# Mutational analysis of a nanobody designed against Kbp

The target is Kbp, a bacterial potassium binding protein. The binding site combines a helical surface, which carries Ser102, Tyr115 and Met116, with the neighbouring loops.

Target sequence: MGFWDFLHGSGKKLETETPDAAPTPAVLKKEVSDLGLDTTGLEIKVEGDKVKLEGQAVSPEVKEKVILAVGNVQGVASVEAEDEPNAPAPRFHTVKKGETLSHIAKAELGHANRYMDIFEANRPMLSQPDEIYPGQVLRIPQAA

Starting nanobody: EVQLVESGGGLVQAGGSLRLSCVASGITVSDENLAWYRQPPGNERDWVATINDLGTYYADSVKGRFTVSRDNAKNTLYLQMNSLEPEDTATYYCWDHFRKIWGQGTLVTVSS

Computed backbone of the complex, before any changes:
């Protein structure tokens, strides 16, 4: 069982039943599908500000992206998902104030010029390399 | 002090070509994460292209029409823009992602 914390008061704003609640499972599933991520084999459940992903994604990479797509939504404080028994643990980075992808690449991959690798690892949630904000959780690819 | 100076902008007819230059000082372009961005009139800046030691990267809107390159001997970043269209009208900027430094920009206007 994997468990990841997210910044409850920040992230993408989606329709909610109350201002402080996480979006419904249907709203979250629509958001993930609108991004073009394949939710086959996944079920989204919501308990307060916690999102639980049940089942197996089409790949470990898709599961990590779905975790981030739902977790970086305003009103979501945590995401829980089943472990991937044949894949390494996800590597995530929470954006700090003032960071660019180049700063993150230097810190996480040892090379500032690898920031495009981080951008690609977070598509389609990121559409441009400068489209990040403090508190956003990003996926870090394997160092080359 | 790090400076980025863009040039090569101007007025061009649709279907035409331009080459933009970004001359860097205080840094070495071969060691850096330099990119081209553009700001259309009344809109936000959009990423255009990036070059690093792994290759070149392009926004979908310019892929196949624009080519980013660099000349390490002249410490200069280039953007070759072909098949220009009116929607390519913008101020084009050179950007250092790590140092968060923008150039002054160069205006490209594509007339129909």

Residues are numbered sequentially along each chain, not by an antibody convention. All structures and outcomes here are computational predictions, untested by experiment. Each candidate is compared with the baseline, the best design up to that point.

## 1. Phe98→Asp

Phe98→Asp, in CDR3, leaves predicted binding essentially unchanged. The phenylalanine lies against Kbp's Ser102, His103, Lys106 and Ala112, whereas aspartate keeps no persistent contact. Elsewhere, the binder's Asn33 gains a hydrogen bond to target Asn113 and its His97 loses one to Thr100. The ring appears dispensable here, but the baseline is retained.

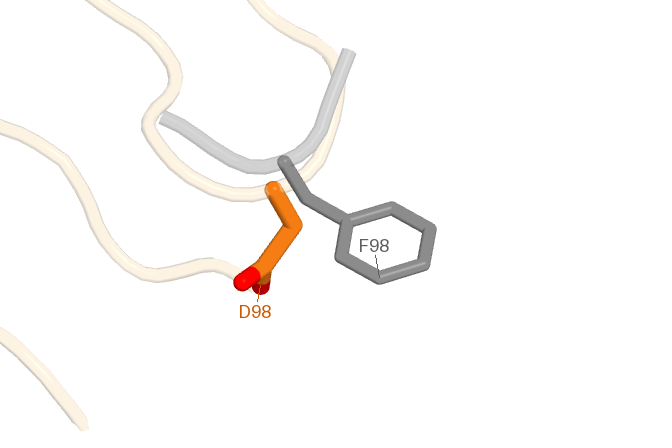
Phe98→Asp, with the old binder overlaid on the new pose and no target residue near enough to draw; close-ups show old side chains in gray, new ones in orange and target residues in blue. The close-ups each come from a single predicted structure, whose polar contacts are dashed; the discussion ignores those that don't recur across predictions.

## 2. Asn52→His

Asn52→His, in CDR2, gives a predicted loss. The asparagine hydrogen-bonds to the backbone of target Asn113, and the mutant cannot be placed reliably. A bulkier imidazole may be unable to reproduce the amide's geometry.

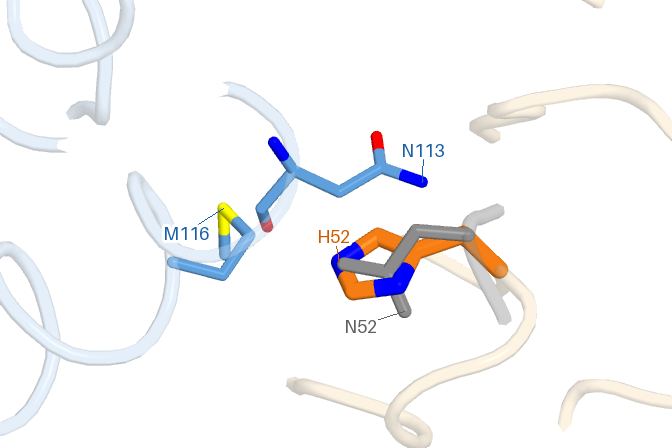
Asn52→His beside target Asn113 and Met116.

## 3. Asn33→Ile

Predicted binding is much weaker with Asn33→Ile, in CDR1. Asparagine donates a hydrogen bond to the backbone of Kbp's Ala112 and rests against Asn113 and Tyr115. The mutant's binding mode is uncertain, but a branched hydrocarbon cannot form that bond and may crowd the site.

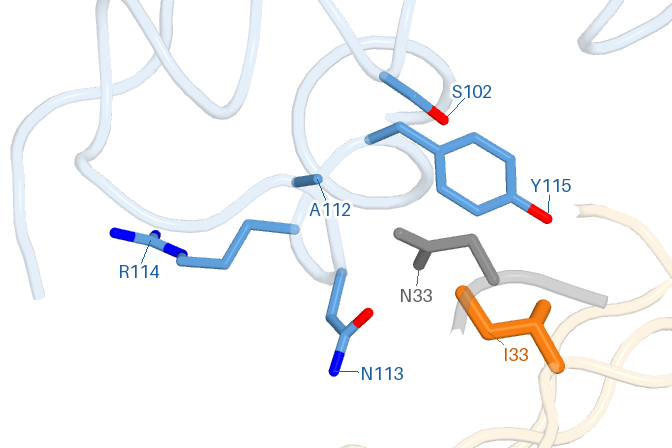
Asn33→Ile among target Ser102, Ala112, Asn113, Arg114 and Tyr115.

## 4. Lys100→His

Lys100→His is predicted to destabilize the complex. This CDR3 lysine lies along target Thr100 and hydrogen-bonds to the backbone of Gly98. No dependable arrangement emerges with histidine, which is shorter and may not reach that backbone.

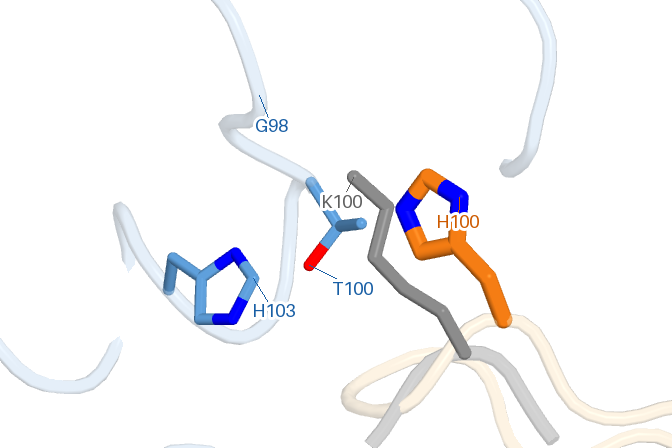
Lys100→His near target Gly98, Thr100 and His103.

## 5. Asp53→Arg/Phe98→Leu

The predicted effect of Asp53→Arg/Phe98→Leu is strongly negative. Asp53, in CDR2, only grazes Kbp's Asn113, while Phe98 covers the patch around Ser102. The mutant's orientation is unresolved. Since aspartate is tolerated at 98, suspicion falls on placing an arginine near target Arg114, although neither mutation is tested alone.

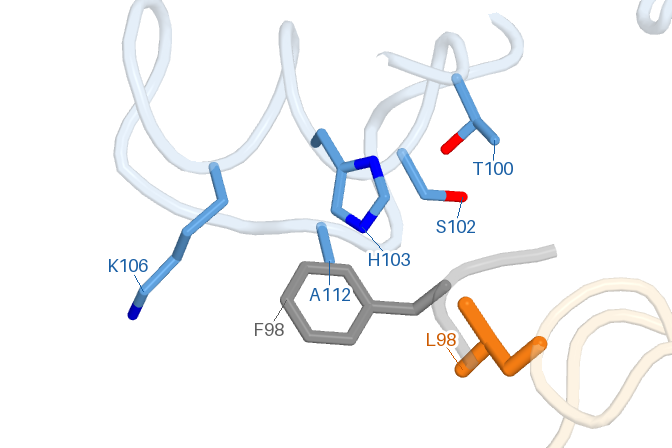
Phe98→Leu with target Thr100, Ser102, His103, Lys106 and Ala112.

## 6. Tyr57→Thr

Tyr57→Thr produces a large predicted loss. The CDR2 tyrosine sits against target Met116, a typically favourable pairing of an aromatic ring with a sulfur-containing side chain. Threonine yields no credible complex, perhaps because it is too small to cover the methionine.

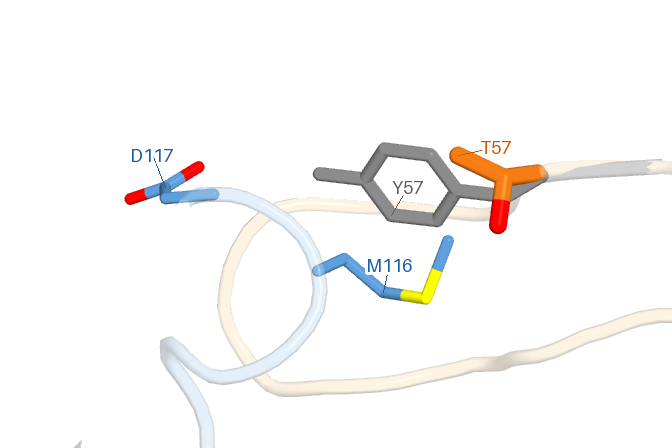
Tyr57→Thr, overlaid on the earlier design's pose, with target Met116 and Asp117.

## 7. Leu54→Tyr

The Leu54→Tyr candidate is predicted to bind much better. At this CDR2 position leucine touches only Kbp's Arg114, while tyrosine also reaches Asn113. A flat, polarizable ring plausibly suits these amide and guanidinium groups better than an aliphatic chain does.

The wider interface adjusts as well. The binder's Tyr57 hydrogen-bonds to Asp117 and meets Glu120, and its Tyr58 backbone bonds to Arg123, although some framework packing against Gln128 and Asp130 is lost. This candidate becomes the baseline.

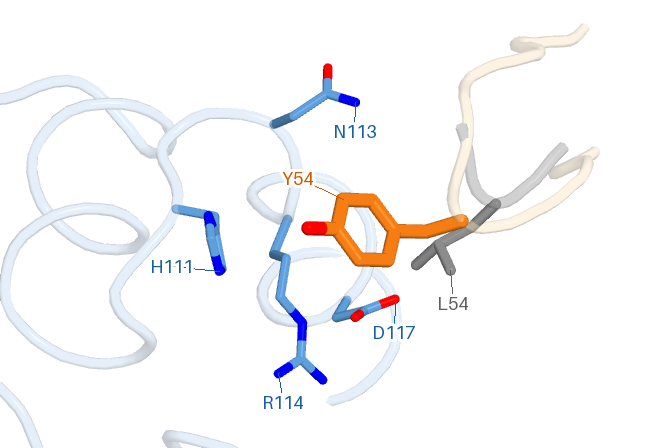
Leu54→Tyr with target His111, Asn113, Arg114 and Asp117.

## 8. Ala59→Trp/Phe98→Arg

With Ala59→Trp/Phe98→Arg, predicted binding is far weaker. In the baseline, Ala59 of CDR2 just brushes target Arg123, and Phe98 contacts Ser102, Ala112, Asn113 and Tyr115. The mutant has no well-defined placement. Either the bulk of tryptophan or the added positive charge could be responsible.

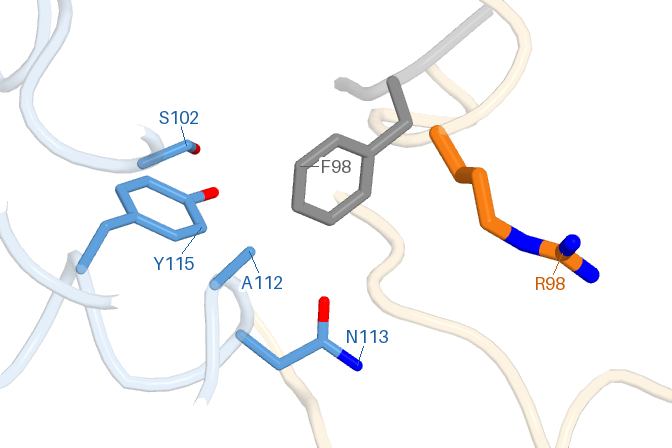
Phe98→Arg with target Ser102, Ala112, Asn113 and Tyr115.

## 9. Tyr57→Lys

Tyr57→Lys is predicted to destabilize the complex severely. Tyrosine here spans Kbp's Met116 and Glu120 and hydrogen-bonds to Asp117. Lysine could in principle pair with either acid, yet no convincing pose results, suggesting that complementary charge cannot replace the ring.

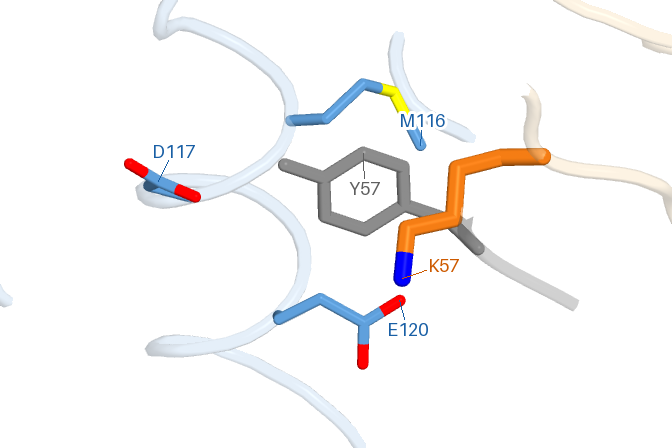
Tyr57→Lys facing target Met116, Asp117 and Glu120.

## 10. Asn33→Leu

Asn33→Leu has a negative predicted effect. In this baseline, asparagine hydrogen-bonds to target Asn113 and touches Tyr115; leucine instead leans on Ala112 and Asn113 without a polar bond. The binder's Tyr57 also loses its bond to Asp117, and new packing by Tyr37 and His97 does not compensate. As with isoleucine, a bulky nonpolar group seems ill suited to this position.

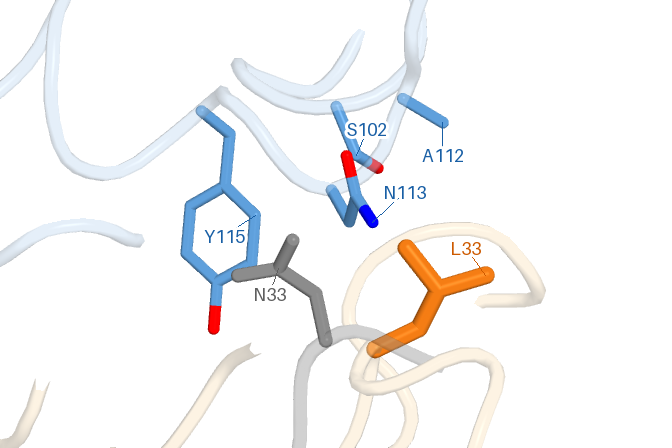
Asn33→Leu, with the old binder overlaid on the new pose, near target Ser102, Ala112, Asn113 and Tyr115.

## 11. Tyr58→Glu/His97→Trp

Tyr58→Glu/His97→Trp brings a predicted gain. Position 58, in CDR2, bonds to Kbp's Arg123 through its backbone both before and after. At 97, in CDR3, tryptophan preserves histidine's hydrogen bond to Ser102 and contact with Tyr115, and extends to Pro129 and Asp130. Framework residues Tyr37 and Trp47 pick up contacts with Asp130 and Arg123 respectively, while Asn52 and Tyr57 lose their hydrogen bonds.

The indole's reach from helix to loop is a plausible explanation, but a contribution from glutamate cannot be excluded. Both mutations enter the baseline.

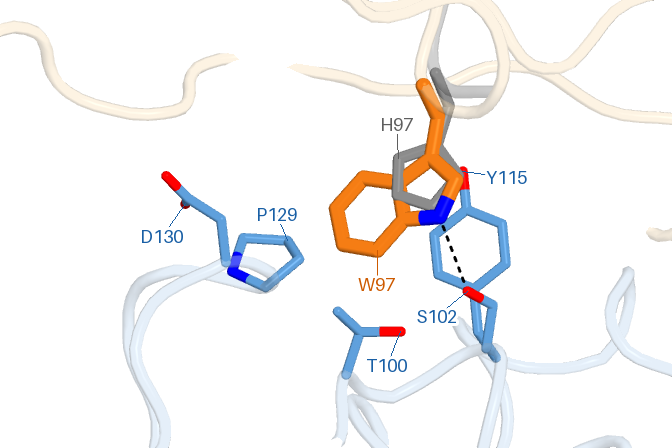
His97→Trp among target Thr100, Ser102, Tyr115, Pro129 and Asp130.

## 12. Asn52→Asp

A large predicted loss follows Asn52→Asp, and the binding mode becomes uncertain. Asn52 now only skims target Asn113 and Met116, so its contacts do not explain the size of the effect. Aspartate lacks a side-chain donor and might be costly to bury; together with the histidine result, this points to a preference for a compact, neutral amide.

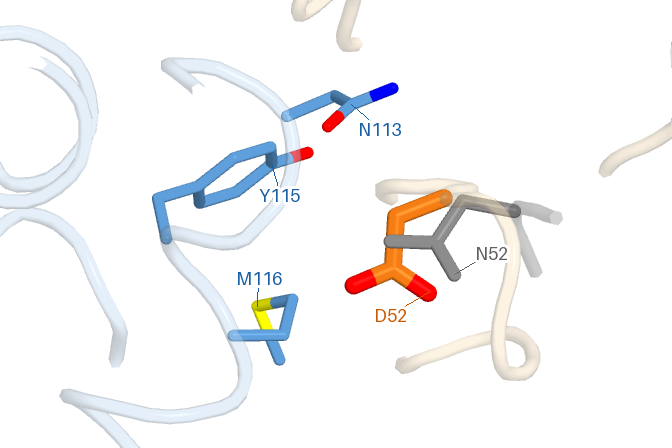
Asn52→Asp near target Asn113, Tyr115 and Met116.

## 13. Tyr57→Glu

The Tyr57→Glu candidate is predicted to bind far worse and cannot be positioned with confidence. It removes the ring lying on Kbp's Met116 and Glu120. Repulsion from nearby acids may contribute, but threonine and lysine fare poorly too, making loss of the aromatic surface the likelier common cause.

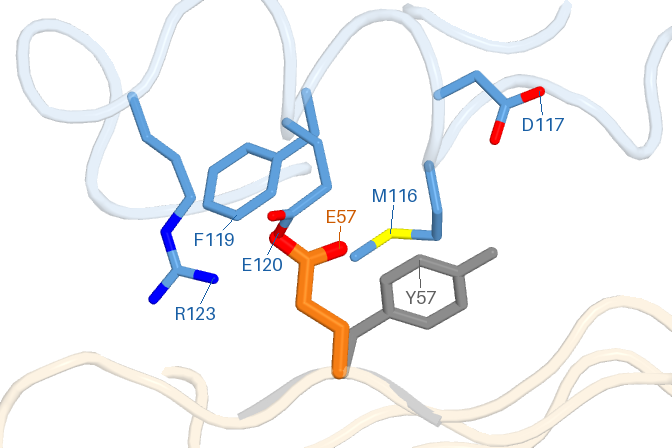
Tyr57→Glu, overlaid on the earlier design's pose, with target Met116, Asp117, Phe119, Glu120 and Arg123.

## 14. Asn33→Ser

Asn33→Ser is predicted to stabilize the complex. Asparagine by now merely touches target Tyr115, whereas serine both touches it and hydrogen-bonds to it. The binder's Asn52 also recovers its bond to the Asn113 backbone and packs against that residue. A small polar group may let the loops settle closer, in a way that isoleucine and leucine would not. Ser33 is carried forward.

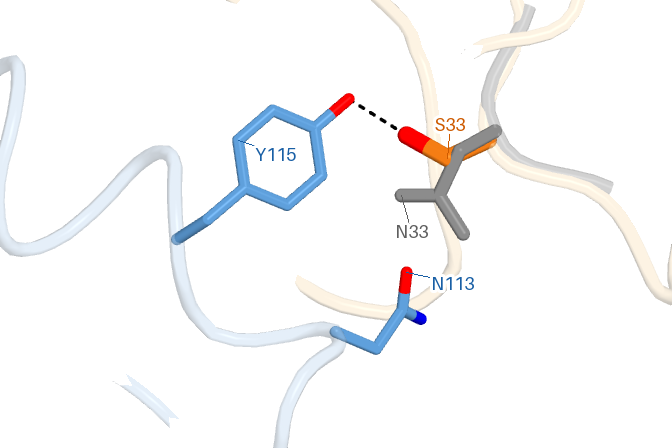
Asn33→Ser with target Asn113 and Tyr115.

## 15. Ser33→Gly/Tyr57→Pro

For Ser33→Gly/Tyr57→Pro, the predicted effect is strongly negative, with no trustworthy pose. Glycine removes the hydroxyl bonded to Kbp's Tyr115, while proline removes the aromatic cover over Met116 and Glu120 and may distort the backbone. Earlier results at 57 suggest that proline could suffice, so the cost of glycine remains unknown.

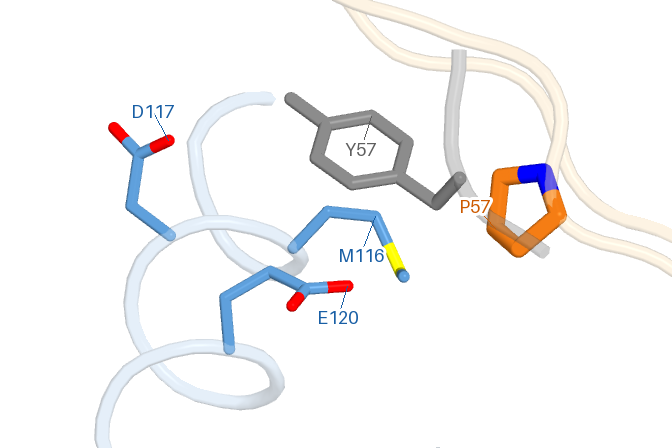
Tyr57→Pro with target Met116, Asp117 and Glu120.

## 16. Tyr54→Arg/Trp97→Leu

Predicted binding is much weaker for Tyr54→Arg/Trp97→Leu. Arg54 forms a salt bridge with target Asp117, but gives up tyrosine's contact with Asn113 and sits close to the like-charged Arg114. Leu97 stays against Ser102 and Tyr115 and bonds to Thr100 through its backbone, but loses the hydrogen bond to Ser102 and the reach to Pro129 and Asp130.

The binder's Thr50 takes over from Ser33 in bonding to Tyr115, and Phe98 engages His103. These new interactions appear not to offset the losses, which cannot be apportioned between the mutations. The baseline stands.

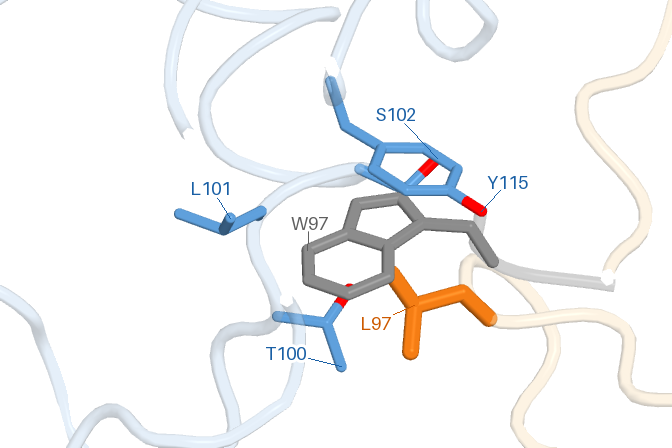
Trp97→Leu, with the old binder overlaid on the new pose, near target Thr100, Leu101, Ser102 and Tyr115.

## Design requirements of the Kbp site

The best design is candidate 14, which carries Asn33→Ser/Leu54→Tyr/Tyr58→Glu/His97→Trp. It has a confidently modelled interface and is predicted to bind much better than the starting nanobody.

Final sequence: EVQLVESGGGLVQAGGSLRLSCVASGITVSDESLAWYRQPPGNERDWVATINDYGTYEADSVKGRFTVSRDNAKNTLYLQMNSLEPEDTATYYCWDWFRKIWGQGTLVTVSS

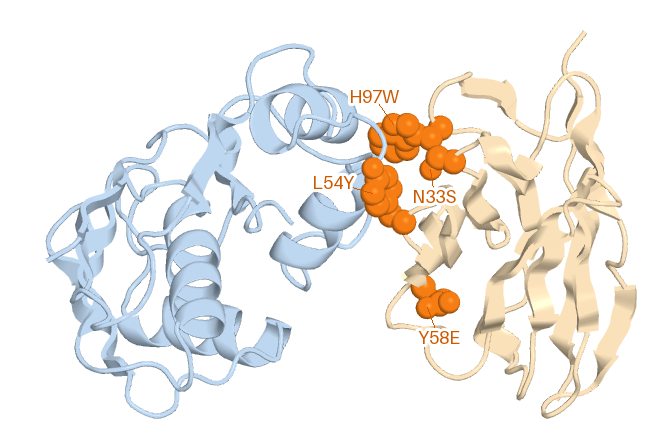
The final complex, with Kbp in pale blue, the binder in pale orange and side chains that differ from the start as orange spheres.

The predictions favour aromatic side chains over this site: tyrosine at binder position 57 on Met116 and Glu120, and tyrosine at 54 against Asn113 and Arg114. Tryptophan at 97, linking Ser102 and Tyr115 to Pro129 and Asp130, also appears suitable, although it is only introduced alongside Glu58. Between these rings, compact neutral polar residues are preferred, with serine at 33 bonding to Tyr115 and asparagine at 52 bonding to the Asn113 backbone.

The framework completes the modelled interface, though none of these residues is varied. Trp47 covers target Met116, Phe119, Arg123 and Pro129, Tyr37 hydrogen-bonds to Asp130, and Asp60 forms a salt bridge with Arg123. In CDR3, position 98 tolerates aspartate in the starting design, while lysine is preferred to histidine at 100 despite making no notable contact in the final model.

The predictions disfavour bulky aliphatic residues at 33, histidine or aspartate at 52, and every non-aromatic replacement tried at 57. They also suggest caution with arginine near the target's Arg114, although that evidence comes only from paired mutations.